Designing a nanobody against GMP synthase

The target is GMP synthase from a Cloacimonadota bacterium, possibly a single domain of it: MLTDEFDWLELLGEWLRYFAKKHVPILGICFGHQIIAHAWGGKVLDNPNGIEVGTKQIDFRKEVKNDQLLKEYYPVINAQVSHVQSVITLPEDTIVLASSKQEPYQAFRIGENIWGLQFHPEFNADIIKKLIVSKDKKYPGKIDVDRLLAEVKETPESYSILRKFGEIVTSNS

The starting nanobody, numbered sequentially along its chain: QVQLQESGGGLVQAGGSLRLSCAASGNIFDIFRMGWYRQAPGKEREFVAAINYSGGTDYADSVKGRFTISRDNAKNTVYLQMNSLKPEDTAVYYCASRGGEYWGQGTQVTVSS

Structure prediction before any mutation:
């Protein structure tokens, strides 16, 4: 059923906008980052800079210093990344918070409480190793598997973003 | 809980160097970002330098090029190498974690002319 994914994506977008009006904190990771961008009028296409996979440096912009979720990660962290598509056009009034060499929109915020992360704070080194191999099989000749595997490392600082988001969600000001 | 222990302060002539250390213990998430602040008599505490777990650094403009922050993740210890010291650098220097949520006791740095 070709329309089933379209129907649930539009319903999810309506749901996200509803809870955003209620000031509910929202964090979208990878596909969720792209769904948030789409729901607020952005555009998602294949990444013009190619496949991004592996442990990558995430560079935070100075604007992040005023961001309640991400301020302590300035100026740079390592994170696990795996995506083929990217947000090409951001929604209006989006604040860009971070980039990588291959992805200008690694992190953004809409309003005060809606974050999108293209990287995967939830992944560990073992998961990204498997994804590097899987991406090479699916897209032969598009990535340097040996170099990417050699660059893999643990990213516990990136993982701590999930704990920080949990603190925001449970805060009772 | 987090515990922070500074060392390396003292008296030094202008143009000299000092190296401060801060040993940290406690929950690893609370010490991923470590930094140095300072407070001169009669002034507010001000930011000096910070370093995160991945090695990214940030500096106050007044110390750029003279001070270098570094860390040893295996020892959970942060260092501040202070070169070309000026009398204006005289202050109590505090180690802090998580943007000032946890503080050490402070160590005095006095720069004489």
């Amino acid at each position: 059923m070709l329309t089933d994914e379209f129907d649930w994506l539009e319903l999810l977008g309506e749901w996200l906008r509803y809870f955003a009006k209620k000031h509910v904190p929202i964090l979208g990771i990878c596909f969720g980052h792209q769904i948030i961008a789409h729901a607020w009028g952005g555009k998602v296409l294949d990444n013009p800079n190619g496949i991004e996979v592996g442990t990558k440096q995430i560079d935070f912009r100075k604007e992040v210093k005023n961001d309640q979720l991400l301020k302590e990660y300035y100026p740079v962290i390592n994170a696990q990344v795996s995506h083929v598509q990217s947000v090409i056009t951001l929604p209006e009034d989006t604040i860009v918070l971070a980039s990588s060499k291959q992805e200008p929109y690694q992190a953004f915020r809409i309003g005060e409480n809606i974050w999108g992360l293209q990287f995967h704070p939830e992944f560990n080194a073992d998961i990204i190793k498997k994804l590097i191999v899987s991406k090479d099989k699916k897209y032969p000749g598009k990535i340097d598997v040996d170099r990417l595997l050699a660059e893999v490392k643990e990213t516990p600082e990136s993982y701590s973003i999930l704990r920080k988001f949990g603190e925001i969600v449970t805060s009772n000001s | 809980q987090v515990q922070l222990q500074e060392s390396g302060g003292g008296l030094v002539q202008a143009g000299g160097s000092l190296r401060l250390s801060c040993a940290a213990s406690g929950n690893i998430f609370d010490i991923f970002r470590m930094g140095w602040y300072r407070q001169a008599p009669g002034k507010e505490r001000e930011f000096v330098a910070a370093i995160n777990y991945s090695g990214g650094t940030d500096y106050a403009d007044s110390v750029k090029g003279r001070f270098t922050i570094s860390r040893d993740n295996a020892k959970n210890t942060v260092y501040l190498q202070m070169n070309s010291l000026k009398p204006e650098d005289t202050a109590v220097y505090y180690c802090a974690s998580r943007g000032g949520e946890y503080w050490g006791q402070g160590t005095q740095v006095t720069v004489s002319s």

All structures and binding outcomes here come from computed predictions, and none is measured.

Does predicted binding go up, go down or stay flat after the nanobody changes F32V + R33S + N52D + Y53W? It goes far down. In the template, the best design so far, CDR1's F32 and CDR2's Y53 rest against the target's P156 and E157, while R33 and N52 hydrogen-bond to target backbone between E72 and V76. The candidate has no reliable placement, perhaps because it disturbs both patches at once.

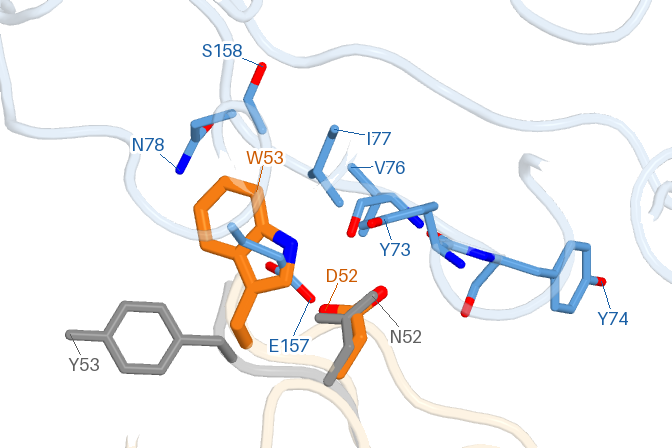
Y53W and N52D are overlaid on the template's pose near the target's Y73, V76 and E157, with old side chains gray, new ones orange and target residues blue. Each close-up shows one of several predicted models, with close polar atoms joined by dashes; the text goes by what most predictions agree on, which may be fewer bonds.

Only candidates that improve predicted binding are kept, so does S54K + T57P qualify? It does not; predicted binding falls sharply. In CDR2, S54 touches the target's I77 and hydrogen-bonds to E157 and the N78 backbone, while T57 grazes P75. No dependable pose emerges. Lysine may be too long for the site, or proline may distort the loop.

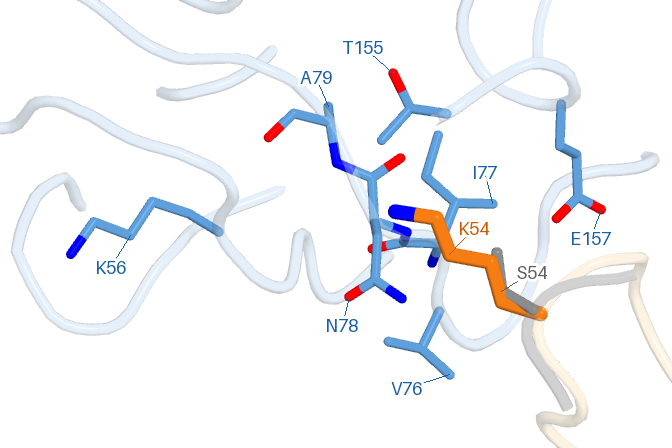
S54K is overlaid on the template's pose beside the target's I77, N78 and E157.

Is the interaction likely to be reinforced by F29M + T57I? Yes, it is predicted to strengthen. In CDR1, flexible M29 keeps phenylalanine's contact with the target's Y159 and R163, gives up S160, and hydrogen-bonds to R163 through its backbone. I57 still only brushes P75. The binder's D30 and R98 gain salt bridges to the target's R163 and E72, respectively, which may outweigh S54 losing I77 and N78. This candidate becomes the template.

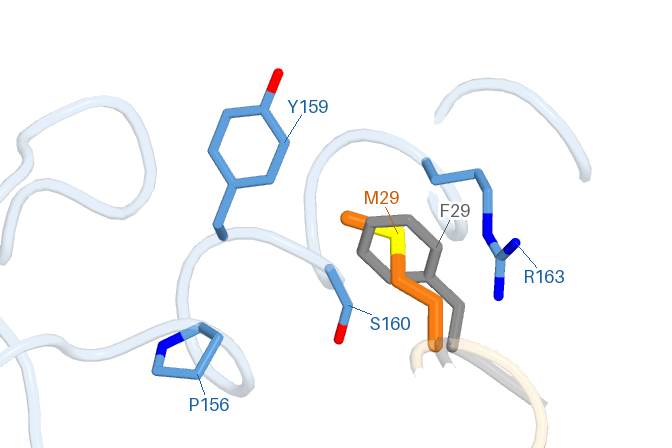
F29M is shown with the target's P156, Y159, S160 and R163.

Up, down or flat: where does predicted binding go with G56T + I57F? Down, by a wide margin. Both CDR2 positions skim the target's P75, with G56 also near V76, and the candidate cannot be placed with confidence. Such light contacts explain little, though the loop may need glycine's flexibility or lack room for larger side chains.

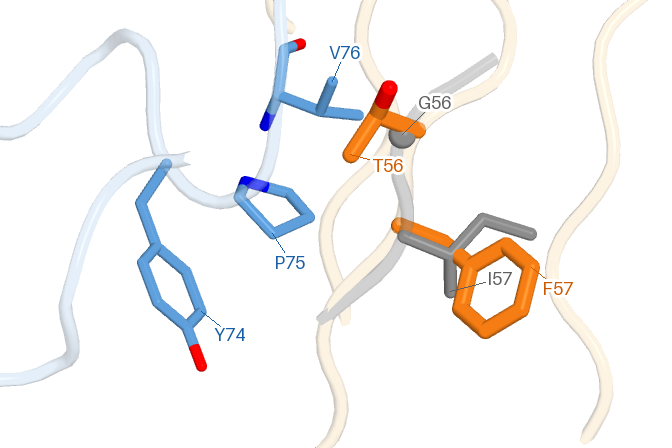
G56T and I57F are overlaid on the template's pose by the target's Y74, P75 and V76.

If a predicted gain is required, does S54A + R98H pass? No, it is computed to bind much more weakly and has no trustworthy pose. Alanine lacks the hydroxyl that S54 offers the target's E157. In CDR3, R98 forms salt bridges with the target's E72 and E167, which the shorter, mostly neutral histidine would struggle to maintain.

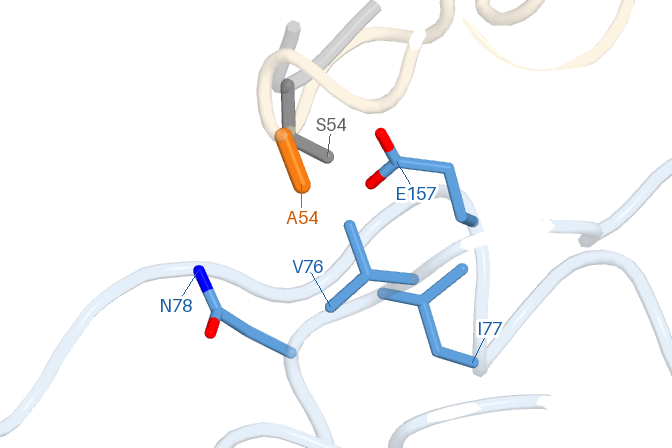
S54A is shown with the target's V76, I77, N78 and E157.

Is Y53R + D58E likely to strengthen the interaction? No, the prediction is much weaker, with an uncertain pose. Y53 lies against the target's E157 and hydrogen-bonds to it through the backbone. D58, also in CDR2, pairs with the target's K65 and touches Y74. Glutamate preserves that charge, so its extra length or the lost ring at binder position 53 may be responsible.

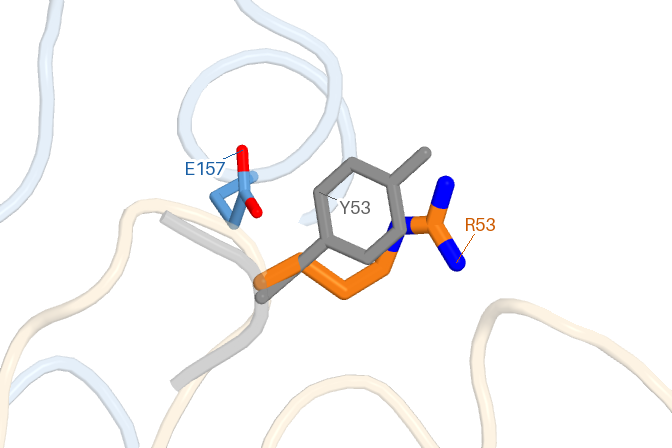
Y53R is shown with the target's E157.

Does predicted binding rise, fall or hold after S54R + D58R? It falls steeply, leaving no convincing placement. A bulky arginine replaces the small serine bonded to the target's E157. The other arginine puts positive charge where D58 pairs with the target's K65, plausibly turning attraction into repulsion.

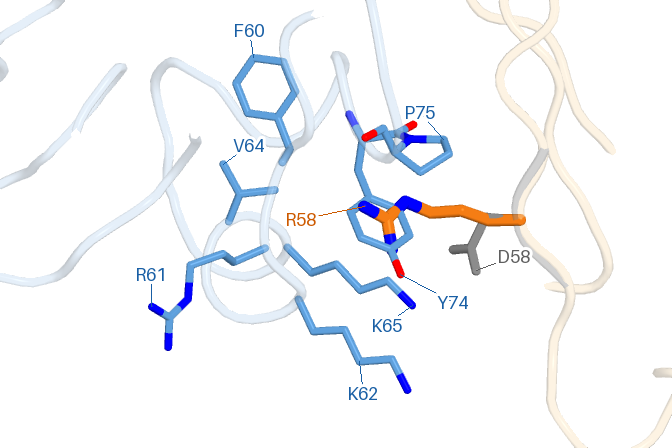
D58R is overlaid on the template's pose near the target's K65, Y74 and P75.

Does Y53H + D58L earn a place by improving predicted binding? It does not; the predicted loss is large and the pose unresolved. Histidine offers the target's E157 a smaller ring than tyrosine does. Leucine is close to aspartate in shape but cannot form its salt bridge with the target's K65.

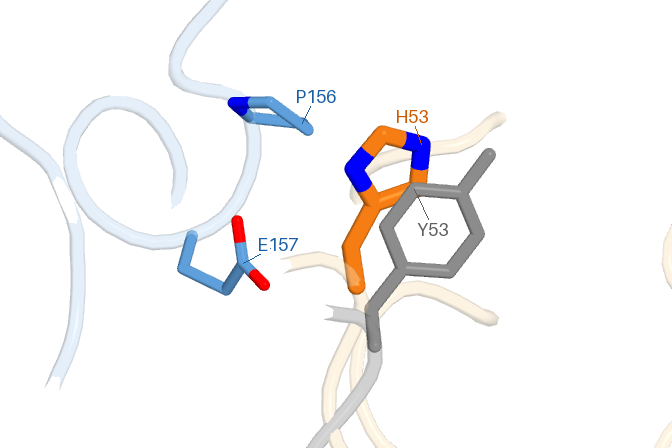
Y53H is shown with the target's P156 and E157.

Should M29E + G99D reinforce the interaction? Yes, modelled binding improves. E29 trades methionine's contacts with the target's Y159 and R163 for S160. In CDR3, D99 lightly meets the target's K71 and E72, where glycine made no lasting contact. The binder's R98 settles against E72 and K164, but R33 loses its bond to the E72 backbone and D30 nears the like-charged E167. These mixed shifts do not clearly explain the gain. The candidate becomes the template.

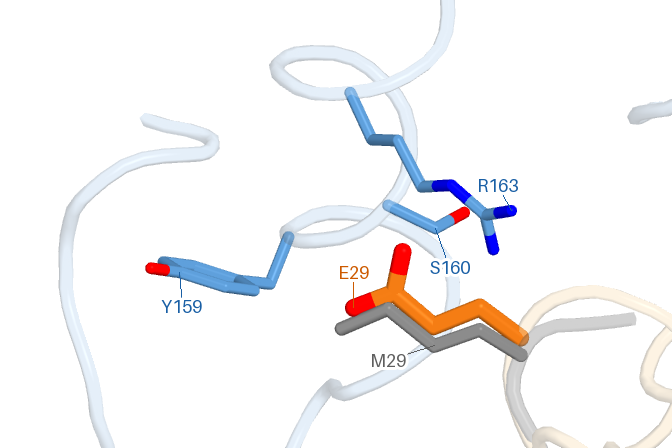
M29E is shown with the target's Y159, S160 and R163.

Up, down or flat for predicted binding with R33L + D58Y? Far down, with no reliable pose. R33 lies along the target's E72 and hydrogen-bonds to the Y74 backbone, a bond that leucine's side chain cannot make. Tyrosine removes the charge that D58 presents to the target's K65. Either loss could matter.

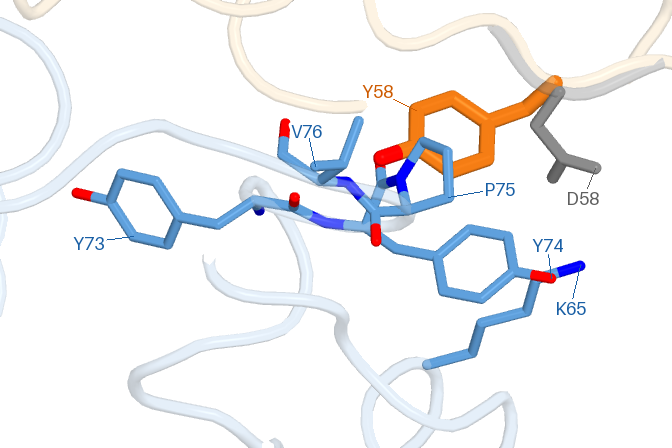
D58Y is overlaid on the template's pose near the target's K65, Y74 and P75.

With stronger predicted binding as the bar, does N27W + F32N + Y53N + R98Y clear it? No, it falls far short, and its placement is uncertain. N27 in CDR1 only grazes the target's R163. The other changes remove the rings covering the target's P156 and E157 and the charge pairing with E72 and E167, which seems the greater cost.

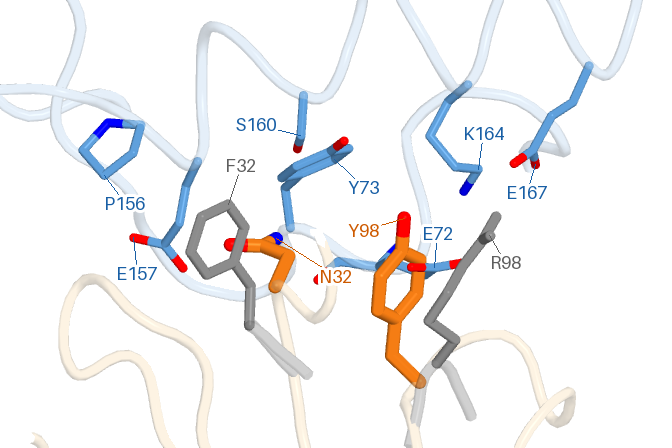
R98Y and F32N are overlaid on the template's pose near the target's E72, P156, E157 and E167.

Is the interaction likely to be reinforced by E29Y + F32L + S54G + D99V? Yes, predicted binding rises. Where glutamate reaches only the target's S160, Y29 also covers P156, Y159 and R163. L32 retains P156 and E157 but lets go of S160, and G54 keeps the backbone hydrogen bond to E157. V99 sits against the target's K71 and E72, which aspartate merely brushes. The binder's R33 regains its bond to the E72 backbone, while D30 loses its salt bridge to R163. Broader packing plausibly helps, though no single change can be credited. This is the new template.

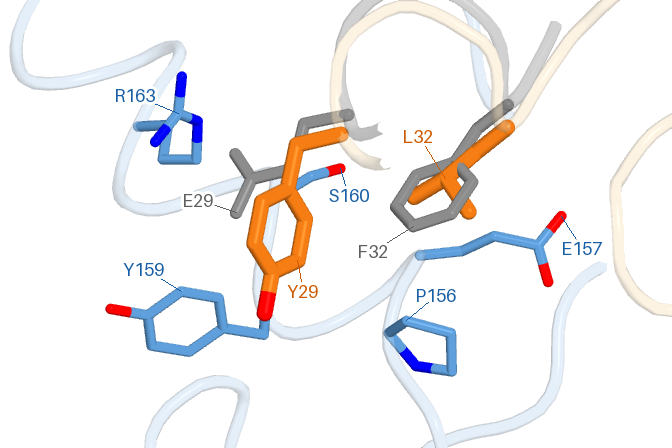
E29Y and F32L are shown with the target's P156, E157, Y159, S160 and R163.

Does predicted binding go up, go down or stay flat after G54S + I57T? It goes far down. Serine restores contact with the target's I77 and hydrogen bonds to the N78 backbone and E157, while T57 remains marginal at P75. However, the binder's N52 loses its bonds to the target's Y73 and Y74 backbone, and V99 leaves K71. Local gains apparently come at the expense of the fit nearby.

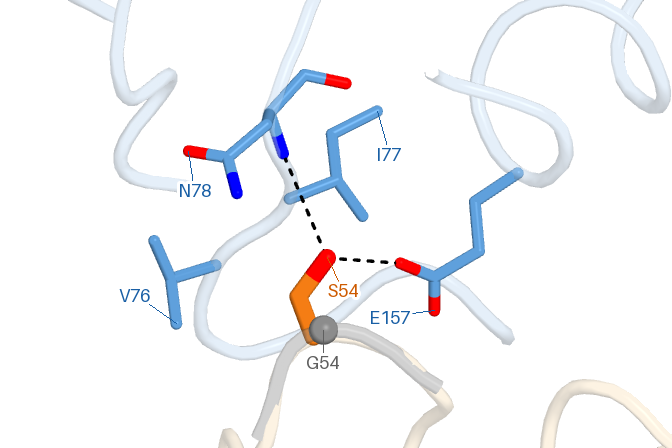
G54S is shown with the target's V76, I77, N78 and E157.

Does Y53A + D58N qualify as a predicted improvement? It does not; computed binding drops heavily and no pose is convincing. Alanine removes the ring lying on the target's P156 and E157. Asparagine keeps aspartate's size but lacks its charge for the target's K65.

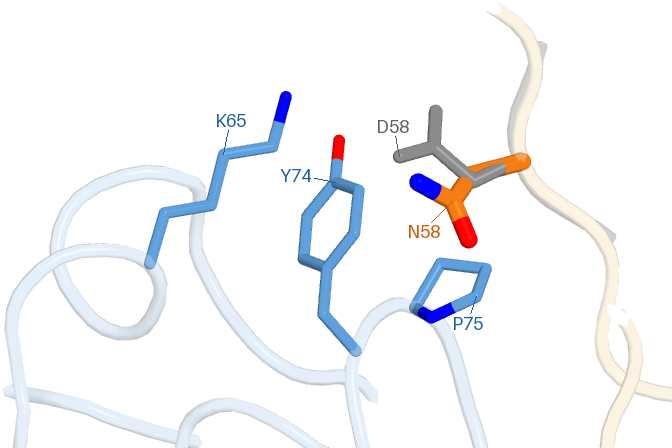
D58N is shown with the target's K65, Y74 and P75.

Is Y29D + G56Y likely to tighten the interaction? No, it is predicted to weaken it greatly. D29 keeps only the target's S160, while Y56 presses on V76, which glycine just skims. The binder's D30 recovers its salt bridge to R163, but R33 and N52 lose hydrogen bonds to the target backbone at E72, Y73 and Y74. Since acidic E29 appears in an earlier improvement, charge alone is an unlikely explanation; lost packing or a displaced CDR2 may contribute.

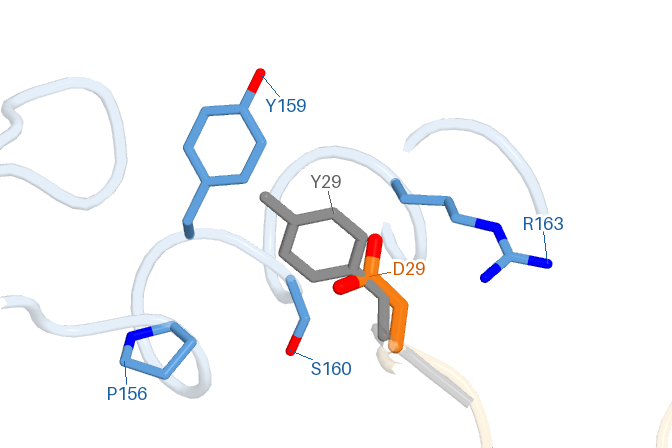
Y29D is shown with the target's P156, Y159, S160 and R163.

Up, down or flat: what is predicted for L32W + D58S? Sharply down, without a dependable placement. Tryptophan may crowd the target's P156 and E157, where both leucine and phenylalanine fit. Serine gives up the salt bridge from D58 to the target's K65.

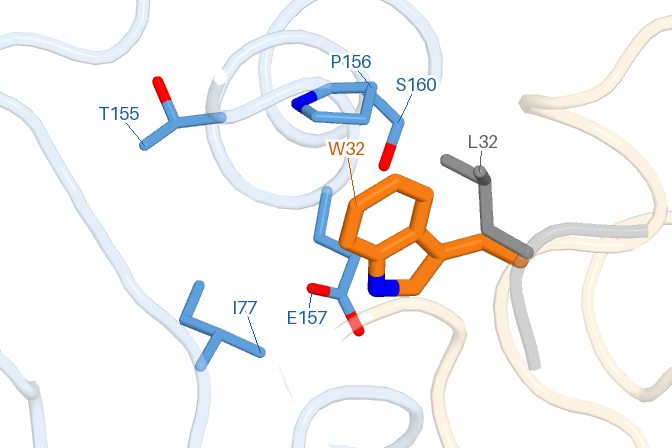
L32W is overlaid on the template's pose near the target's P156, E157 and S160.

If only predicted gains count, does Y29E + G56Y + R98E + E101Q qualify? No, it is predicted to bind far less well, and its pose is unsettled. It removes Y29's broad contact and adds bulk near the target's V76. In CDR3, E98 would face the target's acidic E72 and E167, and Q101 cannot keep glutamate's salt bridge with K164, so poorer charge matching is a plausible cause.

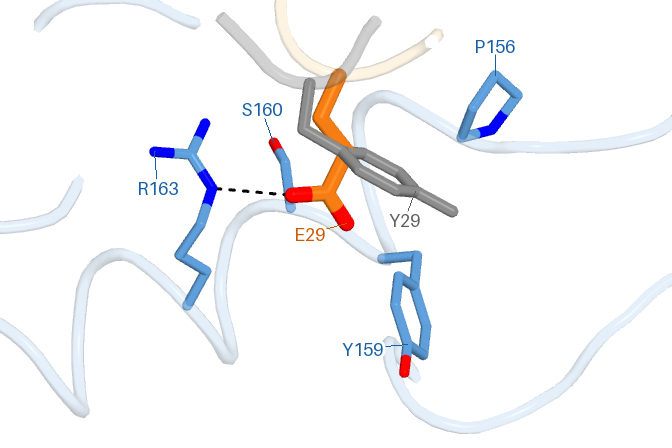
Y29E is shown with the target's P156, Y159, S160 and R163.

The best design overall carries F29Y + F32L + S54G + T57I + G99V, has a confidently modelled interface, and is predicted to bind far better than the start: QVQLQESGGGLVQAGGSLRLSCAASGNIYDILRMGWYRQAPGKEREFVAAINYGGGIDYADSVKGRFTISRDNAKNTVYLQMNSLKPEDTAVYYCASRVGEYWGQGTQVTVSS

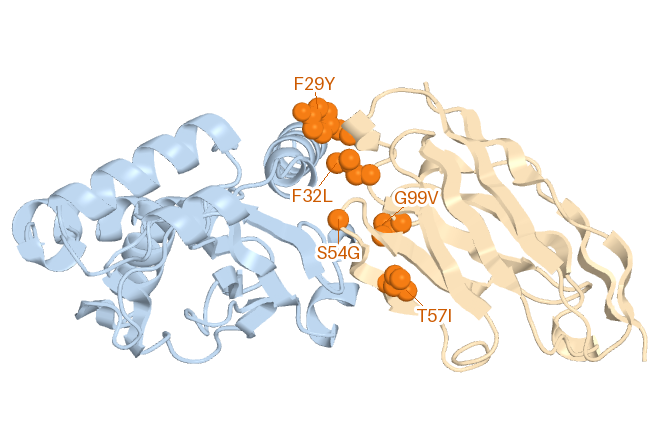
The final complex shows the target in pale blue, the binder in pale orange and side chains that differ from the start as orange spheres.

Because every candidate combines changes, preferences at individual positions remain inferences. Against the target's helix from P156 to R163, the predictions favor tyrosines at binder positions 29 and 53 and a moderately sized hydrophobic residue at 32, although position 29 accommodates varied chemistry. They favor keeping the binder's R33 and N52 to hydrogen-bond with target backbone from E72 to V76, glycine at 54 alongside isoleucine at 57, and valine at 99 against the target's K71 and E72.

The predictions also favor matched charges: binder D58 with target K65, binder R98 with target E72 and E167, and binder E101 with target K164. They argue against removing or reversing those charges, replacing the binder's R33 or Y53, or adding bulk at binder positions 54 and 56.